Designing a minibinder against a zinc-responsive transcriptional regulator

Our target is a zinc-responsive transcriptional regulator from Haploplasma axanthum, or possibly one domain of it. The site is a largely helical surface, with hydrophobic side chains bordered by polar and charged loops.

Here is the target: MQIGDLAKKTNKTIDTLRYYQSLGLIESKKKGKNYYFTTVDINIIEAIDIFKNIGLSLSDIKSIISLNNTNKSIDDYTIDELMSVKNILENCLDQNKKREENIKKSYLIINKMLEKLGDKIW

And here is the starting binder, 92 residues long: GERERELAFFLLLITLASGPLEAVAAMPGKSPETEKLVSEAKEAVSTFLKAQREAKASGKVTEEELEEVAQLAVAALSAINKLLRQVDKEAQ

A model of the two together, with the target as the first chain:
């Protein structure tokens, strides 16, 4: 299928899918002179969406996948390579804690803005 | 090749997602609904792992094998996600 069909089937924009390509998350396949995607690419995008829902950014997913670009089984990873995945996940945890703190700060500020508007309305 | 990379990609994702599954499975006092979802997620992961091992053991992954493995991977990830959503719902 073409990138337009993949976009329709995954409910993504073509720009989003091209961004995924640029990150190495999906790759077009070649048959003769033609480039195409398969139903496996739909499943890859679905898997990425599930990981995003858990709280990983696309950058985090890209970093994890970069360890897999050597066709290496996870059983073949060295302790150093597994420590790299651990460090990526720890950084993701830190970033999510910072986001949580910023959301709490934003909540307090927005409530003060609402109080100010309430004073003017009344 | 490309098929072997994609097979390994799904294995990596399921291996990482197995951490949260195992953590929930070890929790005491789970509701019957959560226990059912743990069982379903474990079964889905097991089915995926069997298919992934068989595809890798063939020496050269076929398109049909990769399509099956990919579908089973999404099913396992979806079962884990559904479990995590149930745990979040019960924590409120």
């Amino acid at each position: 299928m073409q990138i337009g069909d993949l976009a329709k089937k995954t409910n993504k924009t073509i720009d989003t899918l091209r961004y995924y390509q640029s990150l190495g998350l999906i790759e077009s396949k070649k048959k003769g002179k033609n480039y195409y995607f398969t139903t496996v690419d739909i499943n890859i995008i679905e898997a990425i969406d599930i990981f995003k829902n858990i709280g990983l950014s696309l950058s985090d997913i890209k970093s994890i996948i970069s360890l897999n670009n050597t066709n290496k089984s996870i059983d073949d990873y060295t302790i150093d390579e597994l420590m790299s995945v651990k460090n990526i996940l720890e950084n993701c945890l830190d970033q999510n804690k910072k986001r949580e703190e910023n959301i709490k700060k934003s909540y307090l500020i927005i409530n003060k803005m609402l109080e100010k508007l309430g004073d003017k309305i009344w | 090749g490309e098929r072997e990379r994609e097979l390994a990609f799904f294995l990596l994702l399921i291996t990482l997602a197995s951490g949260p599954l195992e953590a929930v499975a070890a929790m005491p006092g789970k509701s019957p609904e959560t226990e059912k979802l743990v069982s379903e997620a474990k079964e889905a992961v097991s089915t995926f792992l069997k298919a992934q091992r068989e595809a890798k053991a063939s020496g050269k992954v076929t398109e049909e094998e990769l399509e099956e493995v990919a579908q089973l991977a999404v099913a396992a990830l979806s079962a884990i996600n559904k479990l995590l959503r149930q745990v979040d719902k019960e924590a409120q």

Every structure and binding effect here is a computed prediction, with nothing measured in the laboratory. The binder initially meets the target mainly through its first and third helices. We compare each mutant with the incumbent, the best design so far. Edited residues belong to the binder, and the partners named for them belong to the target.

We begin with Glu6Leu and Val74Lys. Glu6, in the first helix, forms a salt bridge with Lys29 and rests on Ile44, close to the like charge of Asp41. Val74, in the third, lies against Asn43 and Glu46. These edits greatly weaken predicted binding. No reliable pose emerges, so we cannot say which is responsible.

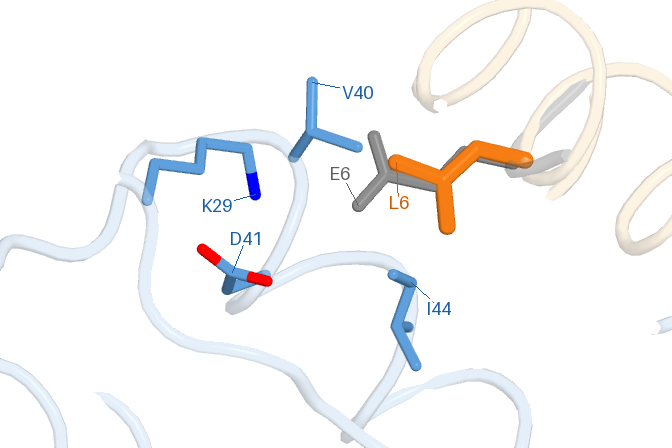
Glu6Leu overlaid on the earlier pose near Lys29, Val40, Asp41 and Ile44, with the old side chain gray, the new one orange and target residues blue. Each close-up shows one of several predicted models, with close polar atoms joined by dashes; the text follows the consensus of the predictions, so the two can differ.

Next come Leu66Phe and Leu84Phe, both in the third helix. Leu66 touches Val40, while Leu84 just grazes Ile54. It seems this mutant binds far less strongly than the incumbent in the model. Its placement is uncertain; the rings may be too bulky.

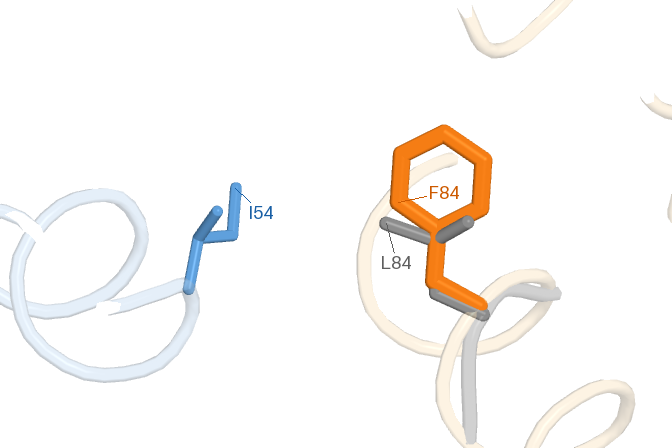
Leu84Phe overlaid on the earlier pose, beside Ile54.

Glu6Gln neutralizes the partner of Lys29, and Leu77Asp replaces a third-helix leucine nestled against Ala47, Ile50 and Phe51. Predicted binding goes down sharply. There is no trustworthy pose, but burying a carboxylate among those hydrophobic residues would plausibly be costly.

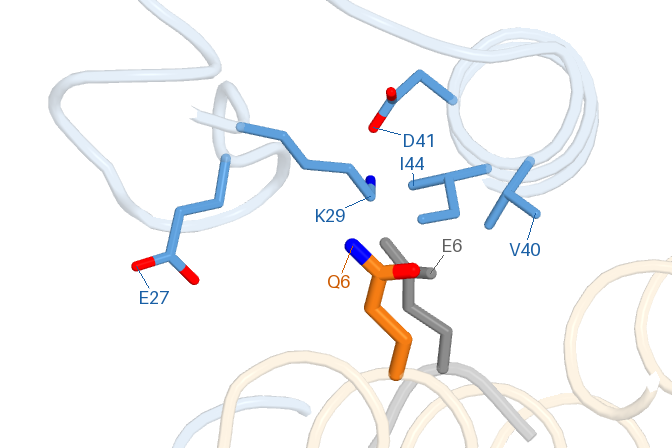
Glu6Gln with Glu27, Lys29, Val40, Asp41 and Ile44.

Glu2Asp and Arg5Asn shorten side chains early in the first helix. Glu2 pairs with Lys29 and sits near Glu27; Arg5 pairs with Glu27 and makes backbone hydrogen bonds with Asn68 and Asn71. Following these edits, the modelled complex is much less stable. It has no clear arrangement, perhaps because the shorter residues cannot reach their partners.

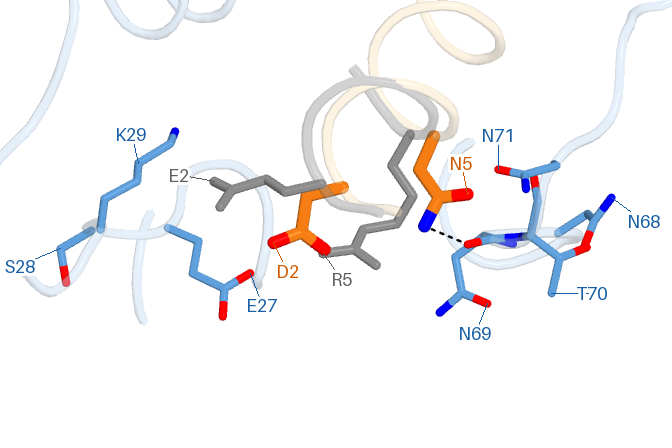
Arg5Asn and Glu2Asp near Glu27, Lys29, Asn68 and Asn71.

Now consider Glu6Trp, beside Lys29 and Ile44, together with Asn81Tyr, where the third-helix asparagine leans on Ile50. Predicted affinity is greatly diminished. Crowding is possible, though without a dependable pose that remains a guess.

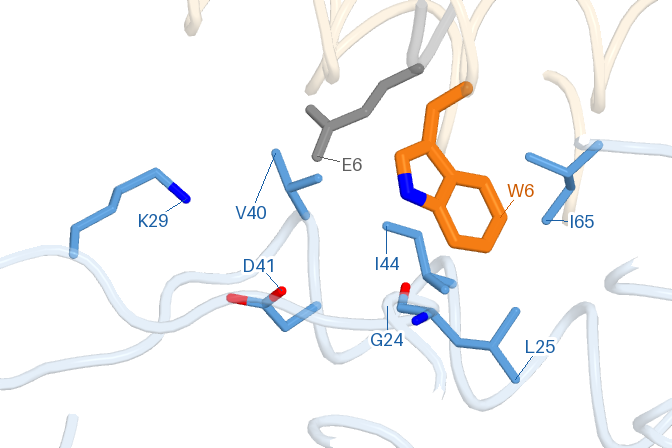
Glu6Trp among Lys29, Val40, Asp41, Ile44 and Ile65.

Leu16Met changes a first-helix contact with Phe51 and Ile64, and Glu67Val changes a third-helix residue that only brushes Thr39, Val40 and Asn43. With the binder so modified, its expected affinity falls steeply. The model cannot place it with confidence, leaving no contacts to explain why.

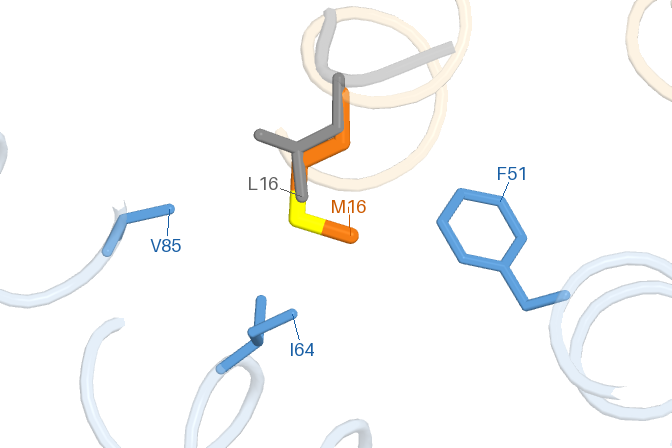
Leu16Met overlaid on the earlier pose, with Phe51, Ile64 and Val85.

Arg5Thr replaces the arginine that reaches Glu27, Asn68 and Asn71, while Lys56Gln alters a second-helix hydrogen bond donor to Ser73. The pair weakens computed binding severely. The pose is again unresolved, and the arginine's length and charge may be missed.

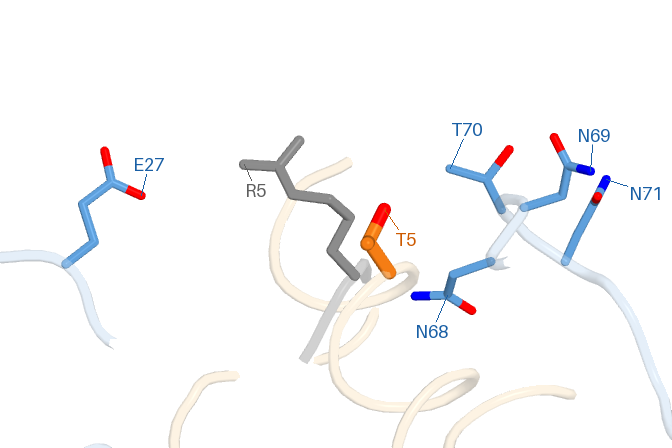
Arg5Thr near Glu27 and the stretch from Asn68 to Asn71.

We turn to Ala8Lys and Glu63Asp. Ala8, in the first helix, scarcely reaches Asn68 and Lys72, and Glu63, in the third, has no lasting partner. This mutant is predicted to bind more strongly and becomes the incumbent, carrying both edits forward. Lys8 hydrogen bonds with Asn71 and lies against Ile74 and Tyr77, with a backbone hydrogen bond to the latter. Asp63 stays out of contact. Reaching the target's loop may help, although the edits are not tested separately.

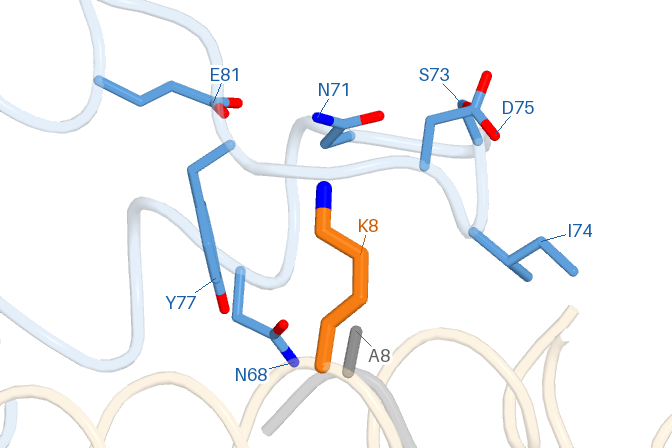
Ala8Lys with Asn71, Ile74, Asp75 and Tyr77.

Glu6Lys reverses the charge between Lys29 and Asp41, and Ala73Asn adds an amide at a third-helix position with no regular contact. Predicted binding goes up substantially, and we keep both edits. The binder shifts: Lys6 rests on Val40, and Asn73 hydrogen bonds with Asn43. The salt bridges to Lys29 and Glu27 disappear, so they are evidently dispensable. The new hydrogen bond and the removal of repulsion near Asp41 and Glu27 may each contribute.

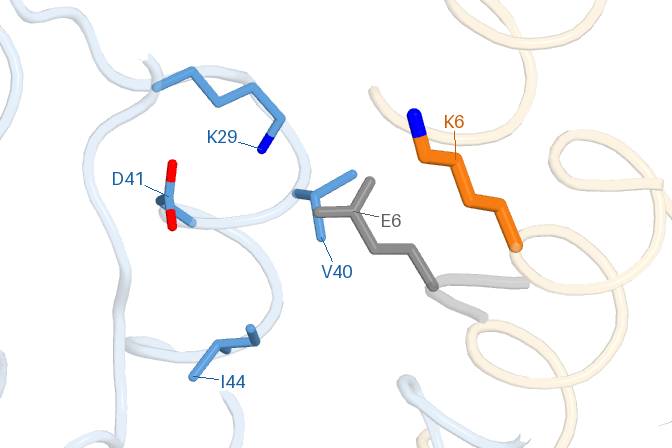
Glu6Lys with Lys29, Val40, Asp41 and Ile44.

From this incumbent we try Phe9Gln and Leu77Phe. Phe9, in the first helix, covers Ile44, Ile65 and Asn68; Leu77 now meets Asn43, Glu46 and Ile50. The resulting complex is predicted to be far less stable. Gln9 trades that packing for a hydrogen bond to the backbone of Ile65. Phe77 adds Ala47, but the binder's Leu13 loses Ala47 and Asn43. Probably a hydrophobic anchor is lost while the new ring displaces a neighbor.

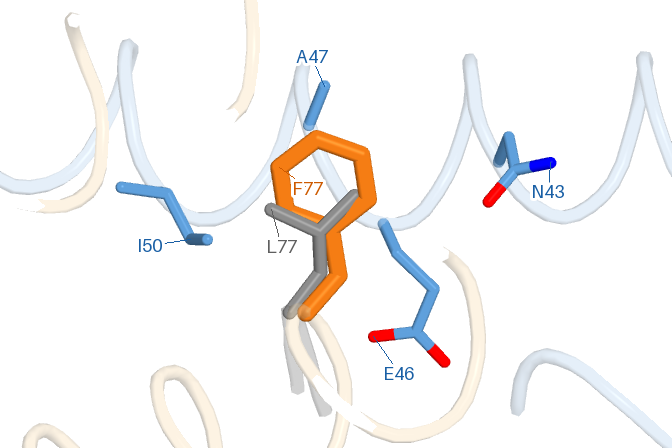
Leu77Phe against Asn43, Glu46, Ala47 and Ile50.

Phe9Leu and Leu77Lys revisit those positions, facing Ile44 and Ile65 on one side and Glu46 and Ile50 on the other. Computed affinity is diminished relative to the incumbent. Leu9 retains only Ile65. Lys77 hydrogen bonds with Asn43, while the binder's Asn73 loses its own bond there. The smaller hydrophobe probably covers too little, and the lysine may merely replace one polar interaction with another.

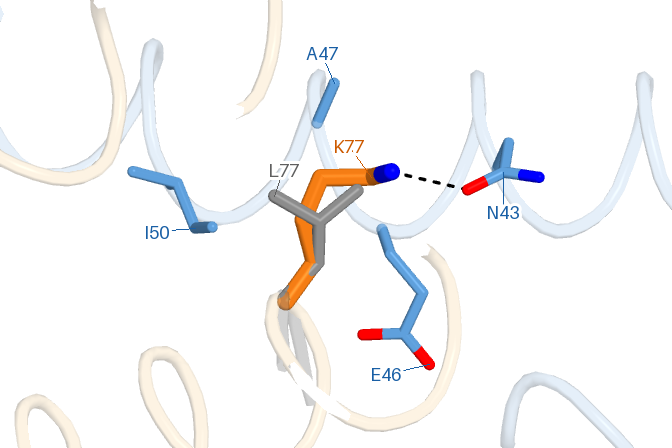
Leu77Lys against Asn43, Glu46, Ala47 and Ile50.

Phe9Tyr adds a hydroxyl to the ring over Ile44 and Ile65, and Leu16Asp replaces a leucine now touching Phe51 and Val85. With these changes, predicted affinity drops a long way. Tyr9 gains Val40 and Asn69 but leaves Ile65. Asp16 hydrogen bonds with Asn68 and loses Val85, while remaining against Phe51, likely a poor setting for a charge.

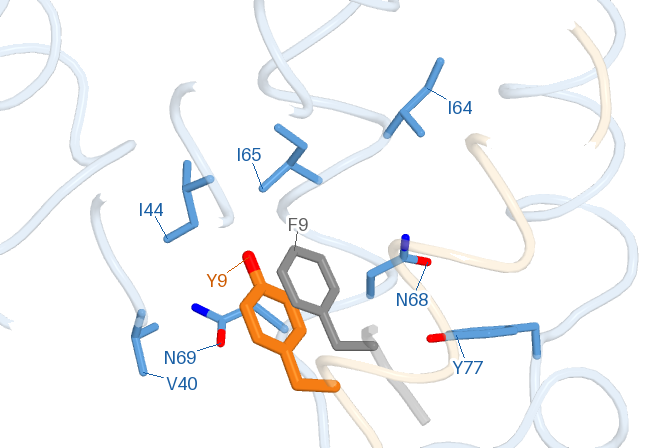
Phe9Tyr among Val40, Ile44, Ile65, Asn68 and Asn69.

Next are Leu12Lys and Leu84Phe. Leu12, in the first helix, contacts Leu67 and Tyr77, and Leu84 now lies on Ile50 and Asn53. Together they weaken modelled binding. Lys12 lets go of Leu67, Phe84 of Ile50, and the binder's Leu13 of Phe51, suggesting a looser hydrophobic fit.

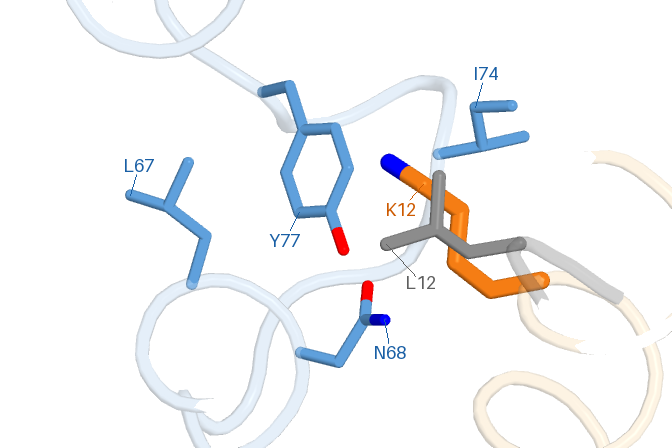
Leu12Lys with Leu67, Asn68, Ile74 and Tyr77.

Lys8Ala restores the original alanine where lysine lies along Asp75, Asp76 and Tyr77. With it comes Ile14Ala, at a first-helix position lacking a persistent partner. This mutant appears in the model to bind more strongly, and it becomes the incumbent. Ala8 keeps Tyr77, and the binder's Gly1 and Glu4 now reach Asp75, though Glu4 brings a like charge. A small residue may let the helix settle closer, but the contacts do not clearly explain the gain. Whatever Lys8 offered earlier, this design can do without it.

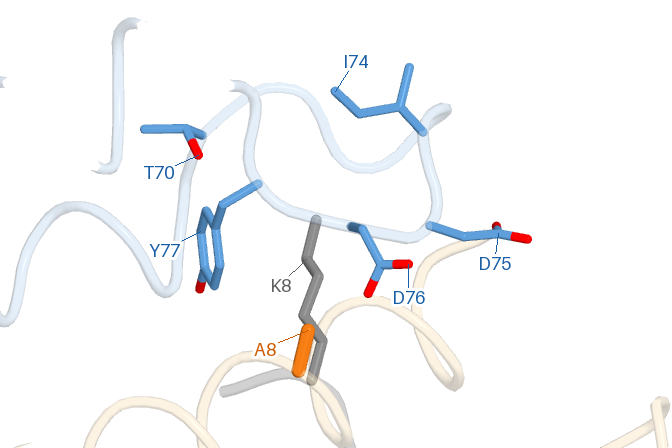
Lys8Ala beside Ile74, Asp75, Asp76 and Tyr77.

Now take Arg5Tyr and Leu84Tyr. Arg5 currently hydrogen bonds with Thr70 and the backbone of Asp76, rests on Tyr77 and pairs with Glu81; Leu84 touches Ile50 and Asn53. Expected binding goes down by a wide margin. Tyr5 merely lies against Lys72 and Ile74, and Tyr84 loses Asn53. Dismantling the arginine's polar network is a likely cost.

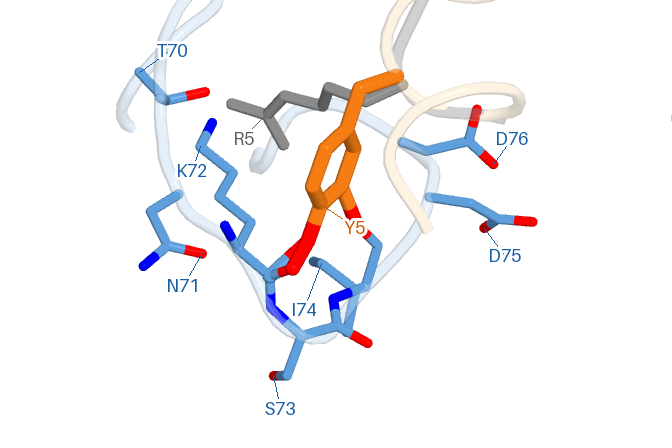
Arg5Tyr near Thr70, Lys72, Ile74 and Asp76.

Leu13Met changes a first-helix residue spanning Asn43, Ala47 and Phe51, and Glu67Tyr replaces a glutamate now hydrogen bonded to Thr39. After these edits, the computed complex is much less stable. The binder shifts, Met13 keeps only Phe51, and Tyr67 touches Thr39 without the hydrogen bond. Leucine's branched shape and the polar contact may both help hold the pose.

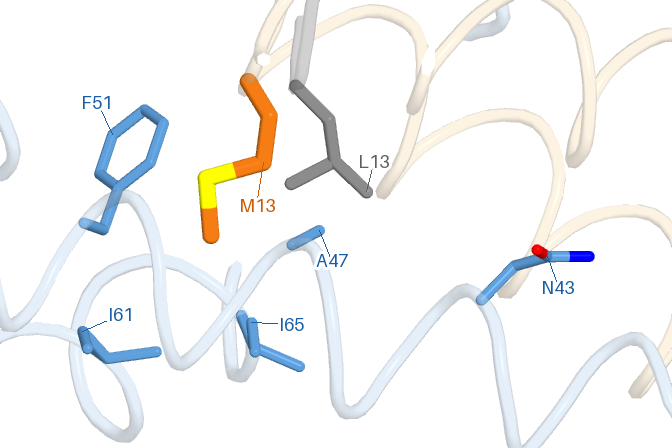
Leu13Met with Asn43, Ala47, Phe51, Ile61 and Ile65.

The best design overall is therefore the mutant made by Lys8Ala and Ile14Ala. It differs from the start by Glu6Lys, Ile14Ala, Glu63Asp and Ala73Asn, and is predicted to bind far better, with a confidently modelled interface.

Here is its sequence: GERERKLAFFLLLATLASGPLEAVAAMPGKSPETEKLVSEAKEAVSTFLKAQREAKASGKVTDEELEEVAQLNVAALSAINKLLRQVDKEAQ

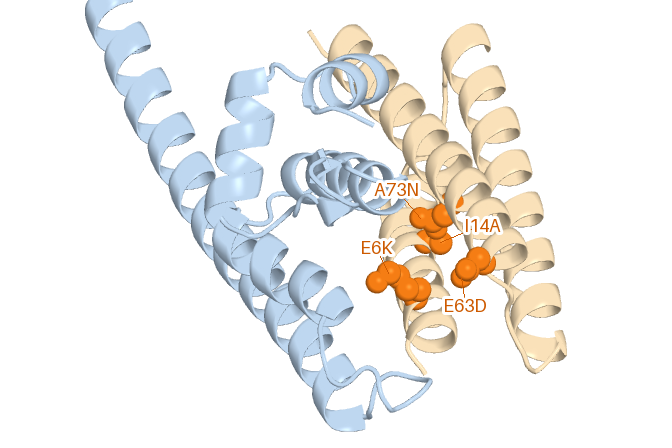
The final complex, with the target pale blue, the binder pale orange and side chains that differ from the start as orange spheres.

So what does this target want? The predictions favor a hydrophobic center: the binder's Phe9 over Ile44 and Ile65, Leu12 on Tyr77, Leu13 and Leu16 on Phe51, and Leu77 and Leu84 along Ile50. Around it they favor a long, positive Arg5 reaching the target's loop and Glu81, Lys6 near Val40 and Asn68, and a small residue at position 8. The third helix supplies hydrogen bonds, from Glu67 to the target's Thr39, Asn73 to its Asn43, and Asn81 to its Glu46.

The predictions discourage charges at binder positions 12, 16 and 77, aromatic rings at 77 and 84, and replacing Phe9 or Arg5. Because every edit comes with a companion, these preferences are inferences from pairs.